Recognition of FabZ by a helical minibinder

This site on FabZ, the bacterial 3-hydroxyacyl-[acyl-carrier-protein] dehydratase, poses a problem of mixed chemistry. Aliphatic and aromatic side chains lie among histidines, charged residues and accessible strand backbone. A binder must cover the nonpolar surface while compensating any polar groups it strips of water.

The target sequence is: MDISEIMAMLPHRYPFLMIDRVLELTPGQRVVALKNVTINEPHFTGHFPGQPVMPGVLVVEAIAQACGVMAMSAHPSFKERPLFLLGLDGIRFRQPIRPGDQLRITVVKASERRGIWFFEADVTVDGKTVVEGKVMATVIVDKPGSTP

The starting design, a minibinder of 94 residues, is: GDEEDDEEIKKYLEGGKQYIKEKIKVVEMMLKAIKEMLKGTTDPERREVYKENIKILEKQLKQLKKYLKAYEKLLKNDPDDVLYYFAKLLYYNQ

Folding the sequences together gives this model.
């Protein structure tokens, strides 16, 4: 899945569209996405002067976008309703991520309950885990007054 | 049972709140960077692209601040109330 196909599926755009390519996709179950980290990204102007390090929150944003691809590929009716990241648990940043690194983002759907998807994420650079953790997300439904 | 689920969901939501806080900081950093690019560009088409990106980021920043308040308010309550409140907030901000 190239960037044009990702842009057709996800609503995210510059400067928040993080994933560049989808390498592997099992709809609703597993996704492997790619993020190239480059010096010309706007967050490197301030994070950190003289020592560029990718903000951890943007790695989590990339994970959320990978979750979105996995969920929307299984449910094309969600095209207008992006997956919303509700929560995180056990997120660990094991290594700094720098310009020149290529993030391999693996996400697996662990469970689904009460309309909430739970995912497990692992991010590697050169085969070594740099970020891992759990993500909780839901689909925003366009139903007026649909809950008590 | 459902009480154990609710405690687990609350734990995730605390992580979600922290994520929103950090995202606000990064959005502010990106916004500053793009405003500097606008100052350094005289080409009318590039200026319009930067202006549009600034509008998008400012809207996102406002929305993130609303989400942060929503997290703070709802973490005093049952997780089912949190999901209901978020659905209403997101629906009305379309």
């Amino acid at each position: 899945m190239d960037i044009s196909e990702i842009m057709a599926m996800l609503p995210h755009r510059y400067p928040f569209l993080m994933i560049d390519r989808v390498l592997e996709l099992t709809p609703g179950q597993r996704v492997v996405a790619l993020k190239n980290v480059t010096i010309n990204e706007p967050h490197f102007t301030g994070h950190f002067p003289g020592q560029p390090v990718m903000p951890g929150v943007l790695v989590v944003e990339a994970i959320a976008q990978a979750c979105g691809v996995m969920a929307m590929s299984a449910h094309p009716s969600f095209k207008e309703r992006p997956l919303f990241l509700l929560g995180l648990d056990g997120i660990r940043f094991r290594q700094p991520i720098r310009p020149g690194d290529q993030l391999r983002i693996t996400v697996v759907k662990a469970s689904e309950r009460r309309g909430i998807w739970f995912f497990e994420a692992d991010v590697t650079v050169d085969g070594k885990t740099v970020v891992e953790g759990k993500v909780m997300a839901t689909v925003i439904v366009d139903k007026p007054g649909s809950t008590p | 049972g459902d009480e154990e689920d609710d405690e687990e969901i609350k734990k995730y939501l605390e992580g979600g709140k922290q994520y929103i806080k950090e995202k606000i900081k990064v959005v502010e950093m990106m916004l500053k960077a793009i405003k500097e690019m606008l100052k350094g560009t005289t080409d009318p088409e590039r200026r319009e692209v930067y202006k549009e990106n600034i509008k998008i980021l400012e809207k996102q920043l406002k929305q993130l601040k609303k989400y942060l308040k929503a997290y703070e308010k709802l973490l005093k309550n049952d997780p089912d109330d949190v999901l209901y409140y978020f659905a209403k907030l997101l629906y009305y901000n379309q």

At the outset, binder helix 1 supplies most of the interface, reaching from the target strands around L88 and M136 to the region of target F16 and H43. Helices 2 and 3 add contacts near target F16, F84 and L86. All structures and outcomes described here come from computational prediction, and none has been tested by experiment. Each trial makes one or more replacements in the best design so far, called the incumbent.

Trial 1. Compared with the starting design, the binder carrying M30Y and Q60M shows a predicted gain in affinity. In helix 1, Y30 retains the methionine's contacts with target P15, F16, P42 and H43, gives up L58, and adds a hydrogen bond to H43. In helix 2, M60 lies against target F16 as the glutamine did, offering the ring a less polar neighbour. Binder V26 meanwhile loses contact with target P55 and V57. Either replacement could account for the gain, and both are carried forward.

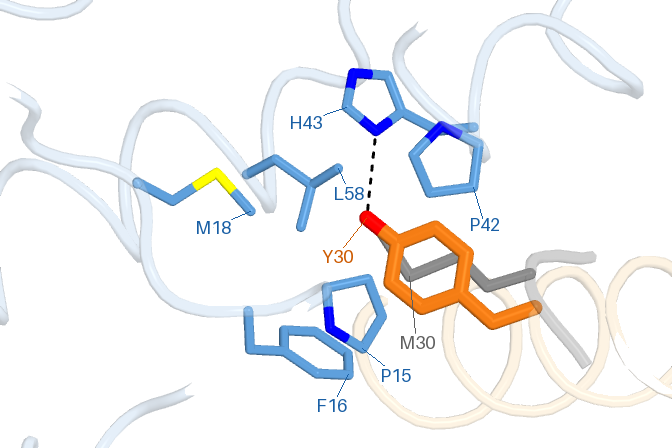
M30Y is shown with the old side chain in gray, the new one in orange, and target P15, F16, M18, P42, H43 and L58 in blue. Dashes in these pictures mark polar contacts in a single prediction; the discussion ignores those that don't recur across predictions.

Trial 2. There is reason to expect that F86M makes binding neither stronger nor weaker. The phenylalanine in helix 3 touches target F84 and L86, whereas methionine reaches only L86. New contacts from binder L83 to target R114 and from binder L90 to target L86 may offset the loss. The incumbent keeps its phenylalanine.

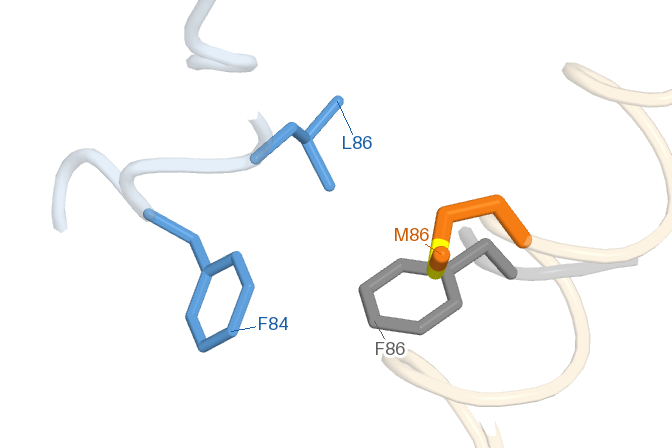
F86M is shown beside target F84 and L86.

Trial 3. With I20Y and I34F, predicted binding improves. Neither isoleucine in helix 1 has a persistent partner on the target. Y20 now rests against target F84 and hydrogen bonds to the backbone of L85, while binder F34 meets target Y14. The longer aromatic side chains plausibly span gaps that isoleucine cannot, although their contributions are not separable. Both join the incumbent.

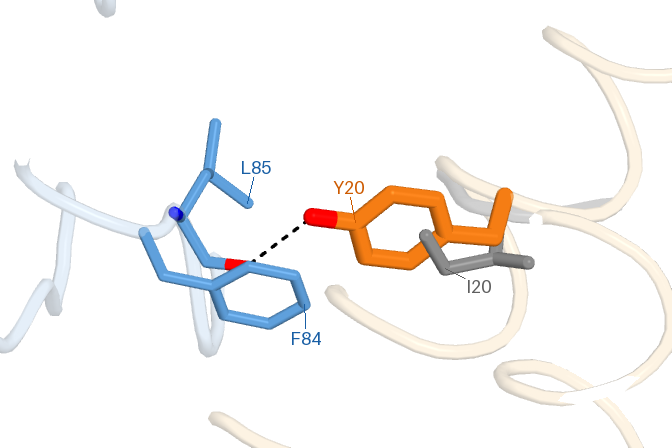
I20Y is shown with target F84 and L85.

Trial 4. Together, M29K and Y71T are predicted to weaken binding greatly. M29 in helix 1 fits against target H43, G46 and H47, but lysine only grazes H47. In helix 2, Y71 hydrogen bonds to the backbone of target L86, while the short threonine finds no lasting contact. Binder K88 also parts from target P144. Placing a charge where a nonpolar chain fitted and removing a backbone bond could each be costly. The pair is discarded.

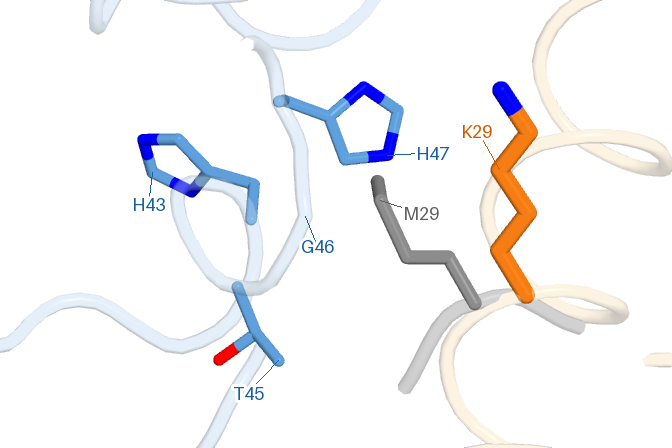
M29K is shown with target H43, T45, G46 and H47.

Trial 5. For the A87Q variant, the computed verdict is an improved binder. Alanine at this helix 3 position makes no sustained contact. Glutamine extends to target I140 and P144 and hydrogen bonds to the backbone of R114, although binder K88 loses its packing against P144. The gain probably reflects a side chain long enough to fill the space and tipped with an amide that can satisfy the backbone. A87Q is carried forward.

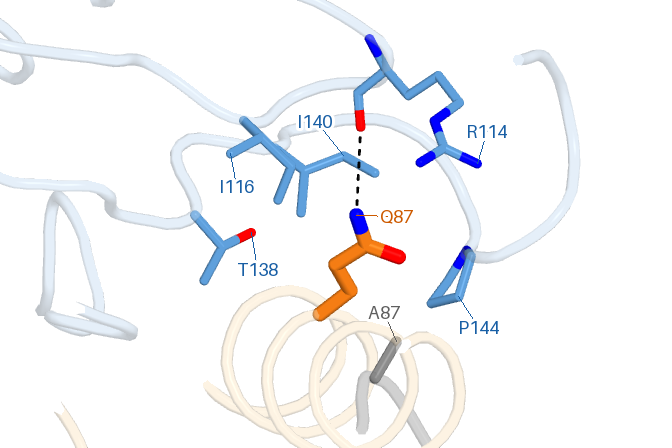
A87Q is shown among target R114, I116, T138, I140 and P144.

Trial 6. Relative to the incumbent, the binder carrying K11N shows essentially no change in predicted affinity. The lysine in helix 1 lies against target D89, whereas the shorter, neutral asparagine merely brushes target L88. Contact with this acidic residue appears to contribute little. The incumbent stands.

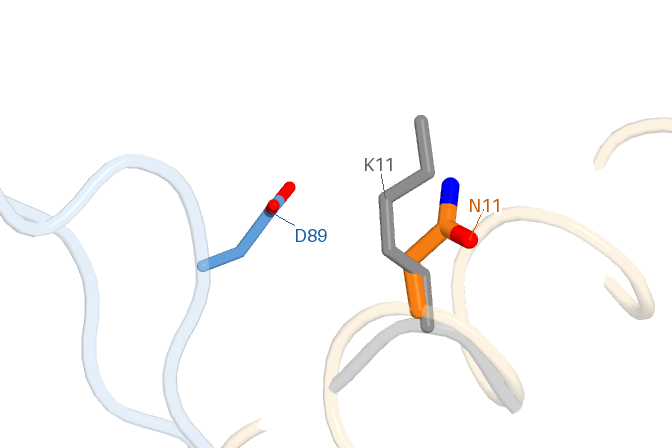
K11N is shown next to target D89.

Trial 7. Y71I can be expected to make binding weaker. Isoleucine lacks both the reach and the hydroxyl of tyrosine, so the bond from helix 2 to the backbone of target L86 gives way to glancing contact with L85 and L86. Binder Q87 also loses its bond to target R114, while binder L83 gains contacts with target G115 and T138. This single replacement suggests that Y71 serves both as a direct anchor and as a support for the seating of helix 3. Tyrosine is retained.

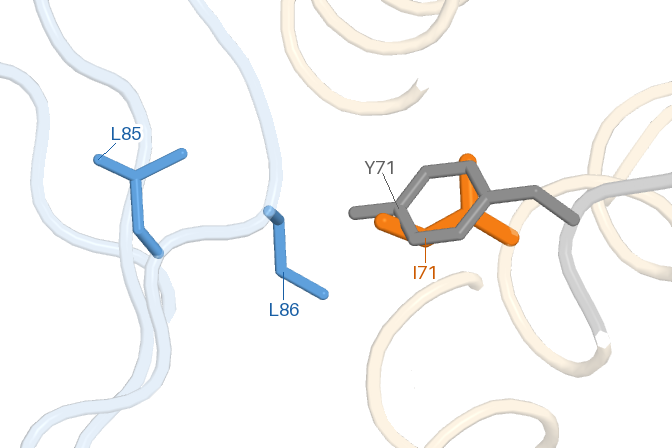
Y71I is shown with target L85 and L86.

Trial 8. In the case of K88Q, modelled binding is unaffected. The lysine in helix 3 scarcely reaches target P144, and glutamine settles against it more fully. Closer contact with this loop proline evidently need not bring a benefit, and the incumbent is unchanged.

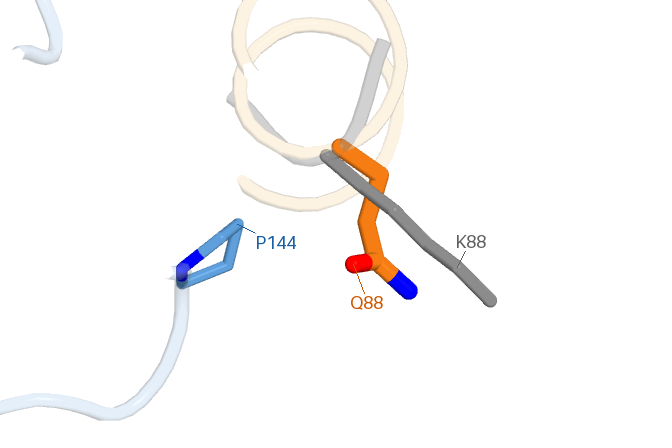
K88Q is shown beside target P144.

Trial 9. The combination of Q87L and Y91W weakens predicted binding. Both positions lie in helix 3. Leucine cannot form the glutamine's bond to the backbone of target R114, and it leaves I140 and P144 for a marginal contact with T138. Tryptophan preserves the tyrosine's contacts with target V141 through P144 and adds I140. The losses at binder position 87 offer the likelier explanation, but a penalty from the bulkier ring cannot be excluded. Neither replacement is kept.

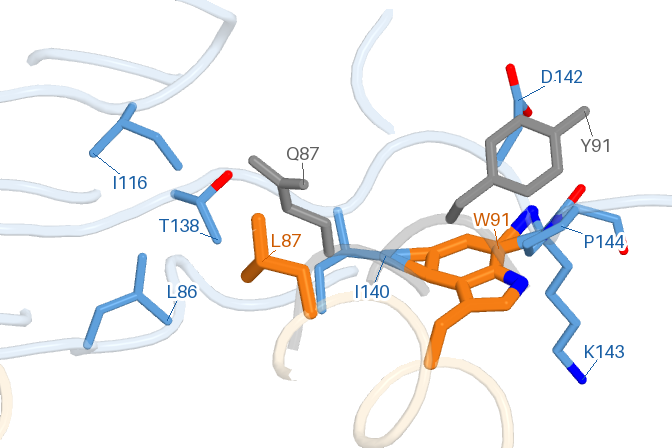
Y91W and Q87L are shown with target L86, I116, T138, I140, D142, K143 and P144, the old binder superposed on the new pose.

Trial 10. The Y19F variant is predicted to be an equivalent binder. Removing the hydroxyl from this helix 1 residue abolishes a hydrogen bond to target E61, but the ring stays against target V57, V60, L85 and L88. Binder K88 and L90 pick up contacts with target P144 and P82, respectively. Nonpolar packing seems to be the main service of this position, perhaps because the hydrogen bond only repays the cost of desolvation. The incumbent keeps Y19.

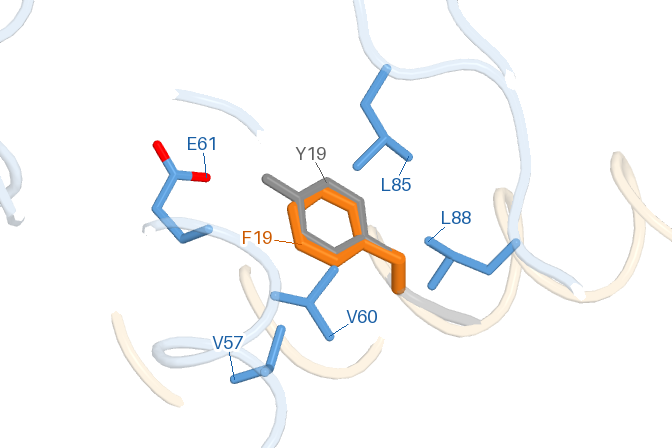
Y19F is shown among target V57, V60, E61, L85 and L88.

Trial 11. Against the incumbent, the binder carrying Y19F and Y30M shows no appreciable change in computed affinity. F19 again keeps its nonpolar partners without bonding to target E61. The restored M30 touches target F16, P42 and H43, but lacks the tyrosine's contact with P15 and its hydrogen bond to H43. Binder K88 gains contact with target P144. Y30 thus appears dispensable in this background, which hints at a role for Q60M in trial 1 without establishing one. The incumbent remains.

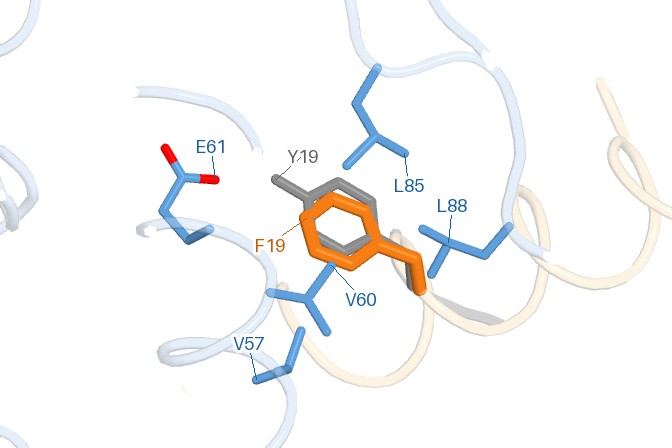
Y19F, here made together with Y30M, is shown with target V57, V60, E61, L85 and L88.

Trial 12. There are grounds to expect that L90Y makes binding weaker. The leucine in helix 3 nestles among target R81, L83, F84, T138, V139 and I140, of which tyrosine retains only I140. The bond from binder Q87 to target R114 disappears as well. A reasonable inference is that the long, rigid ring does not fit the recess and disturbs the neighbouring turn of the helix. Leucine stays.

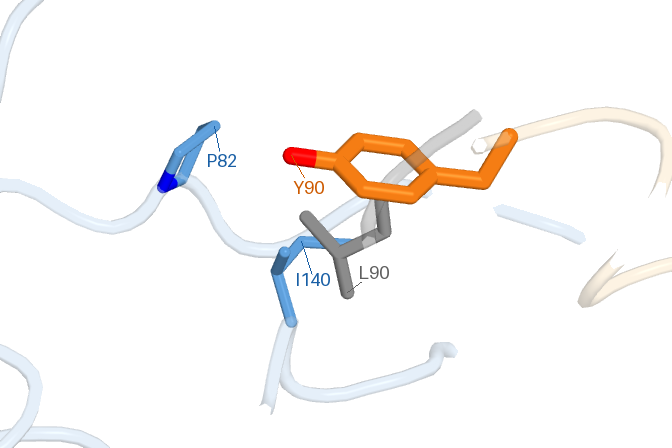
L90Y is shown with target P82 and I140, the old binder superposed on the new pose.

Trial 13. As for D80N, predicted binding is unaffected. The aspartate in helix 3 makes only slight contact with target R114, and asparagine has no regular partner, while binder K88 comes to rest on target P144. Opposite charges so loosely associated probably offer little attraction to lose. The replacement is not adopted.

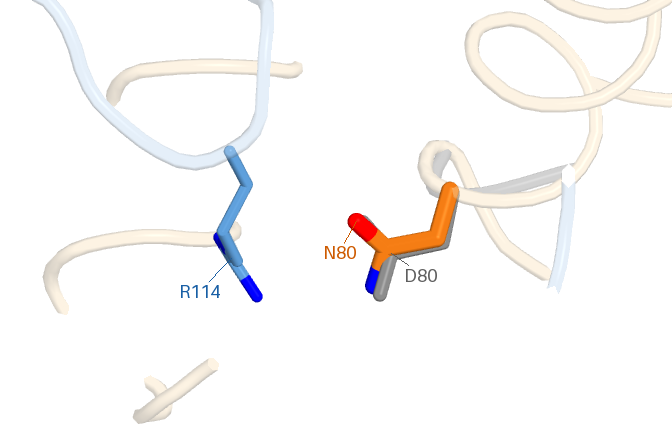
D80N is shown near target R114.

Trial 14. Jointly, I9L and Y12I have no clear effect on modelled binding. In helix 1, L9 keeps target M136 but loses F118. I12 retains target G87, D89 and M136, surrendering the tyrosine's packing with L88, F118, K134 and V135. Binder K11, Y19 and V26 also shed contacts. The main-chain hydrogen bond between binder position 12 and target L88 survives and may hold the helix in register, though the contacts do not fully explain such tolerance. The incumbent is retained.

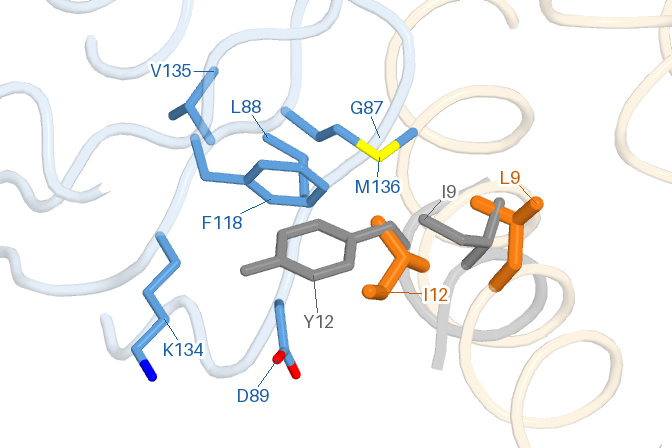
Y12I and I9L are shown with target G87, L88, D89, F118, K134, V135 and M136.

Trial 15. For the variant with E22V and Y71F, the computed verdict is an impaired binder. Valine in helix 1 touches target V57 as glutamate did. F71 in helix 2 lies against target F84 and L86 but has no hydroxyl for the L86 backbone. Binder Q87 loses its bond to target R114 and binder V26 leaves target P55, while binder K88 gains target P144. The missing hydroxyl is an explanation consistent with trial 7, although E22V may share the responsibility. Both are set aside.

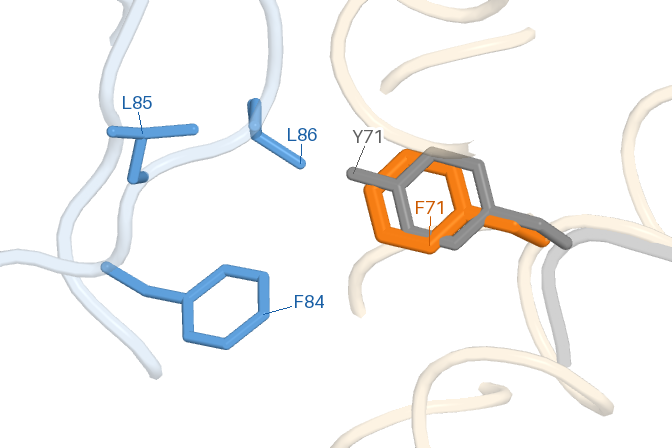
Y71F is shown with target F84, L85 and L86.

The best design overall emerges from trial 5 and carries I20Y, M30Y, I34F, Q60M and A87Q. It is predicted to bind far better than the starting design, and its interface is modelled with confidence.

Its sequence is: GDEEDDEEIKKYLEGGKQYYKEKIKVVEMYLKAFKEMLKGTTDPERREVYKENIKILEKMLKQLKKYLKAYEKLLKNDPDDVLYYFQKLLYYNQ

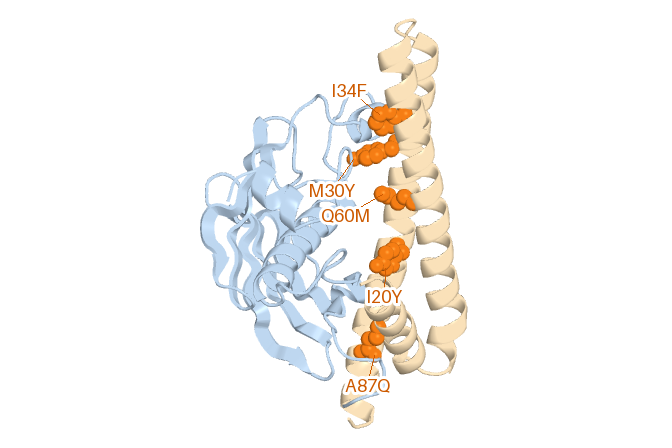
The final complex is shown with the target in pale blue, the binder in pale orange, and side chains that differ from the start as orange spheres.

For this target, the predictions favor side chains that reach the backbone and hydrogen bond to it, surrounded by well-fitted nonpolar packing. The clearest cases are binder Y71, bonded to target L86, binder Q87, bonded to target R114, and binder L90, seated between target F84 and I140. Aromatic residues at binder positions 20 and 34 are favored as a pair. So are Y30 and M60, although methionine also appears adequate at 30.

The predictions allow latitude at binder positions 9, 11, 12, 80, 86 and 88 for the replacements tried, and accept either tyrosine or phenylalanine at 19. They disfavor tyrosine at binder position 90 and loss of the tyrosine at 71. On the less certain evidence of paired replacements, they also favor keeping methionine over lysine at 29, and glutamine over leucine at 87.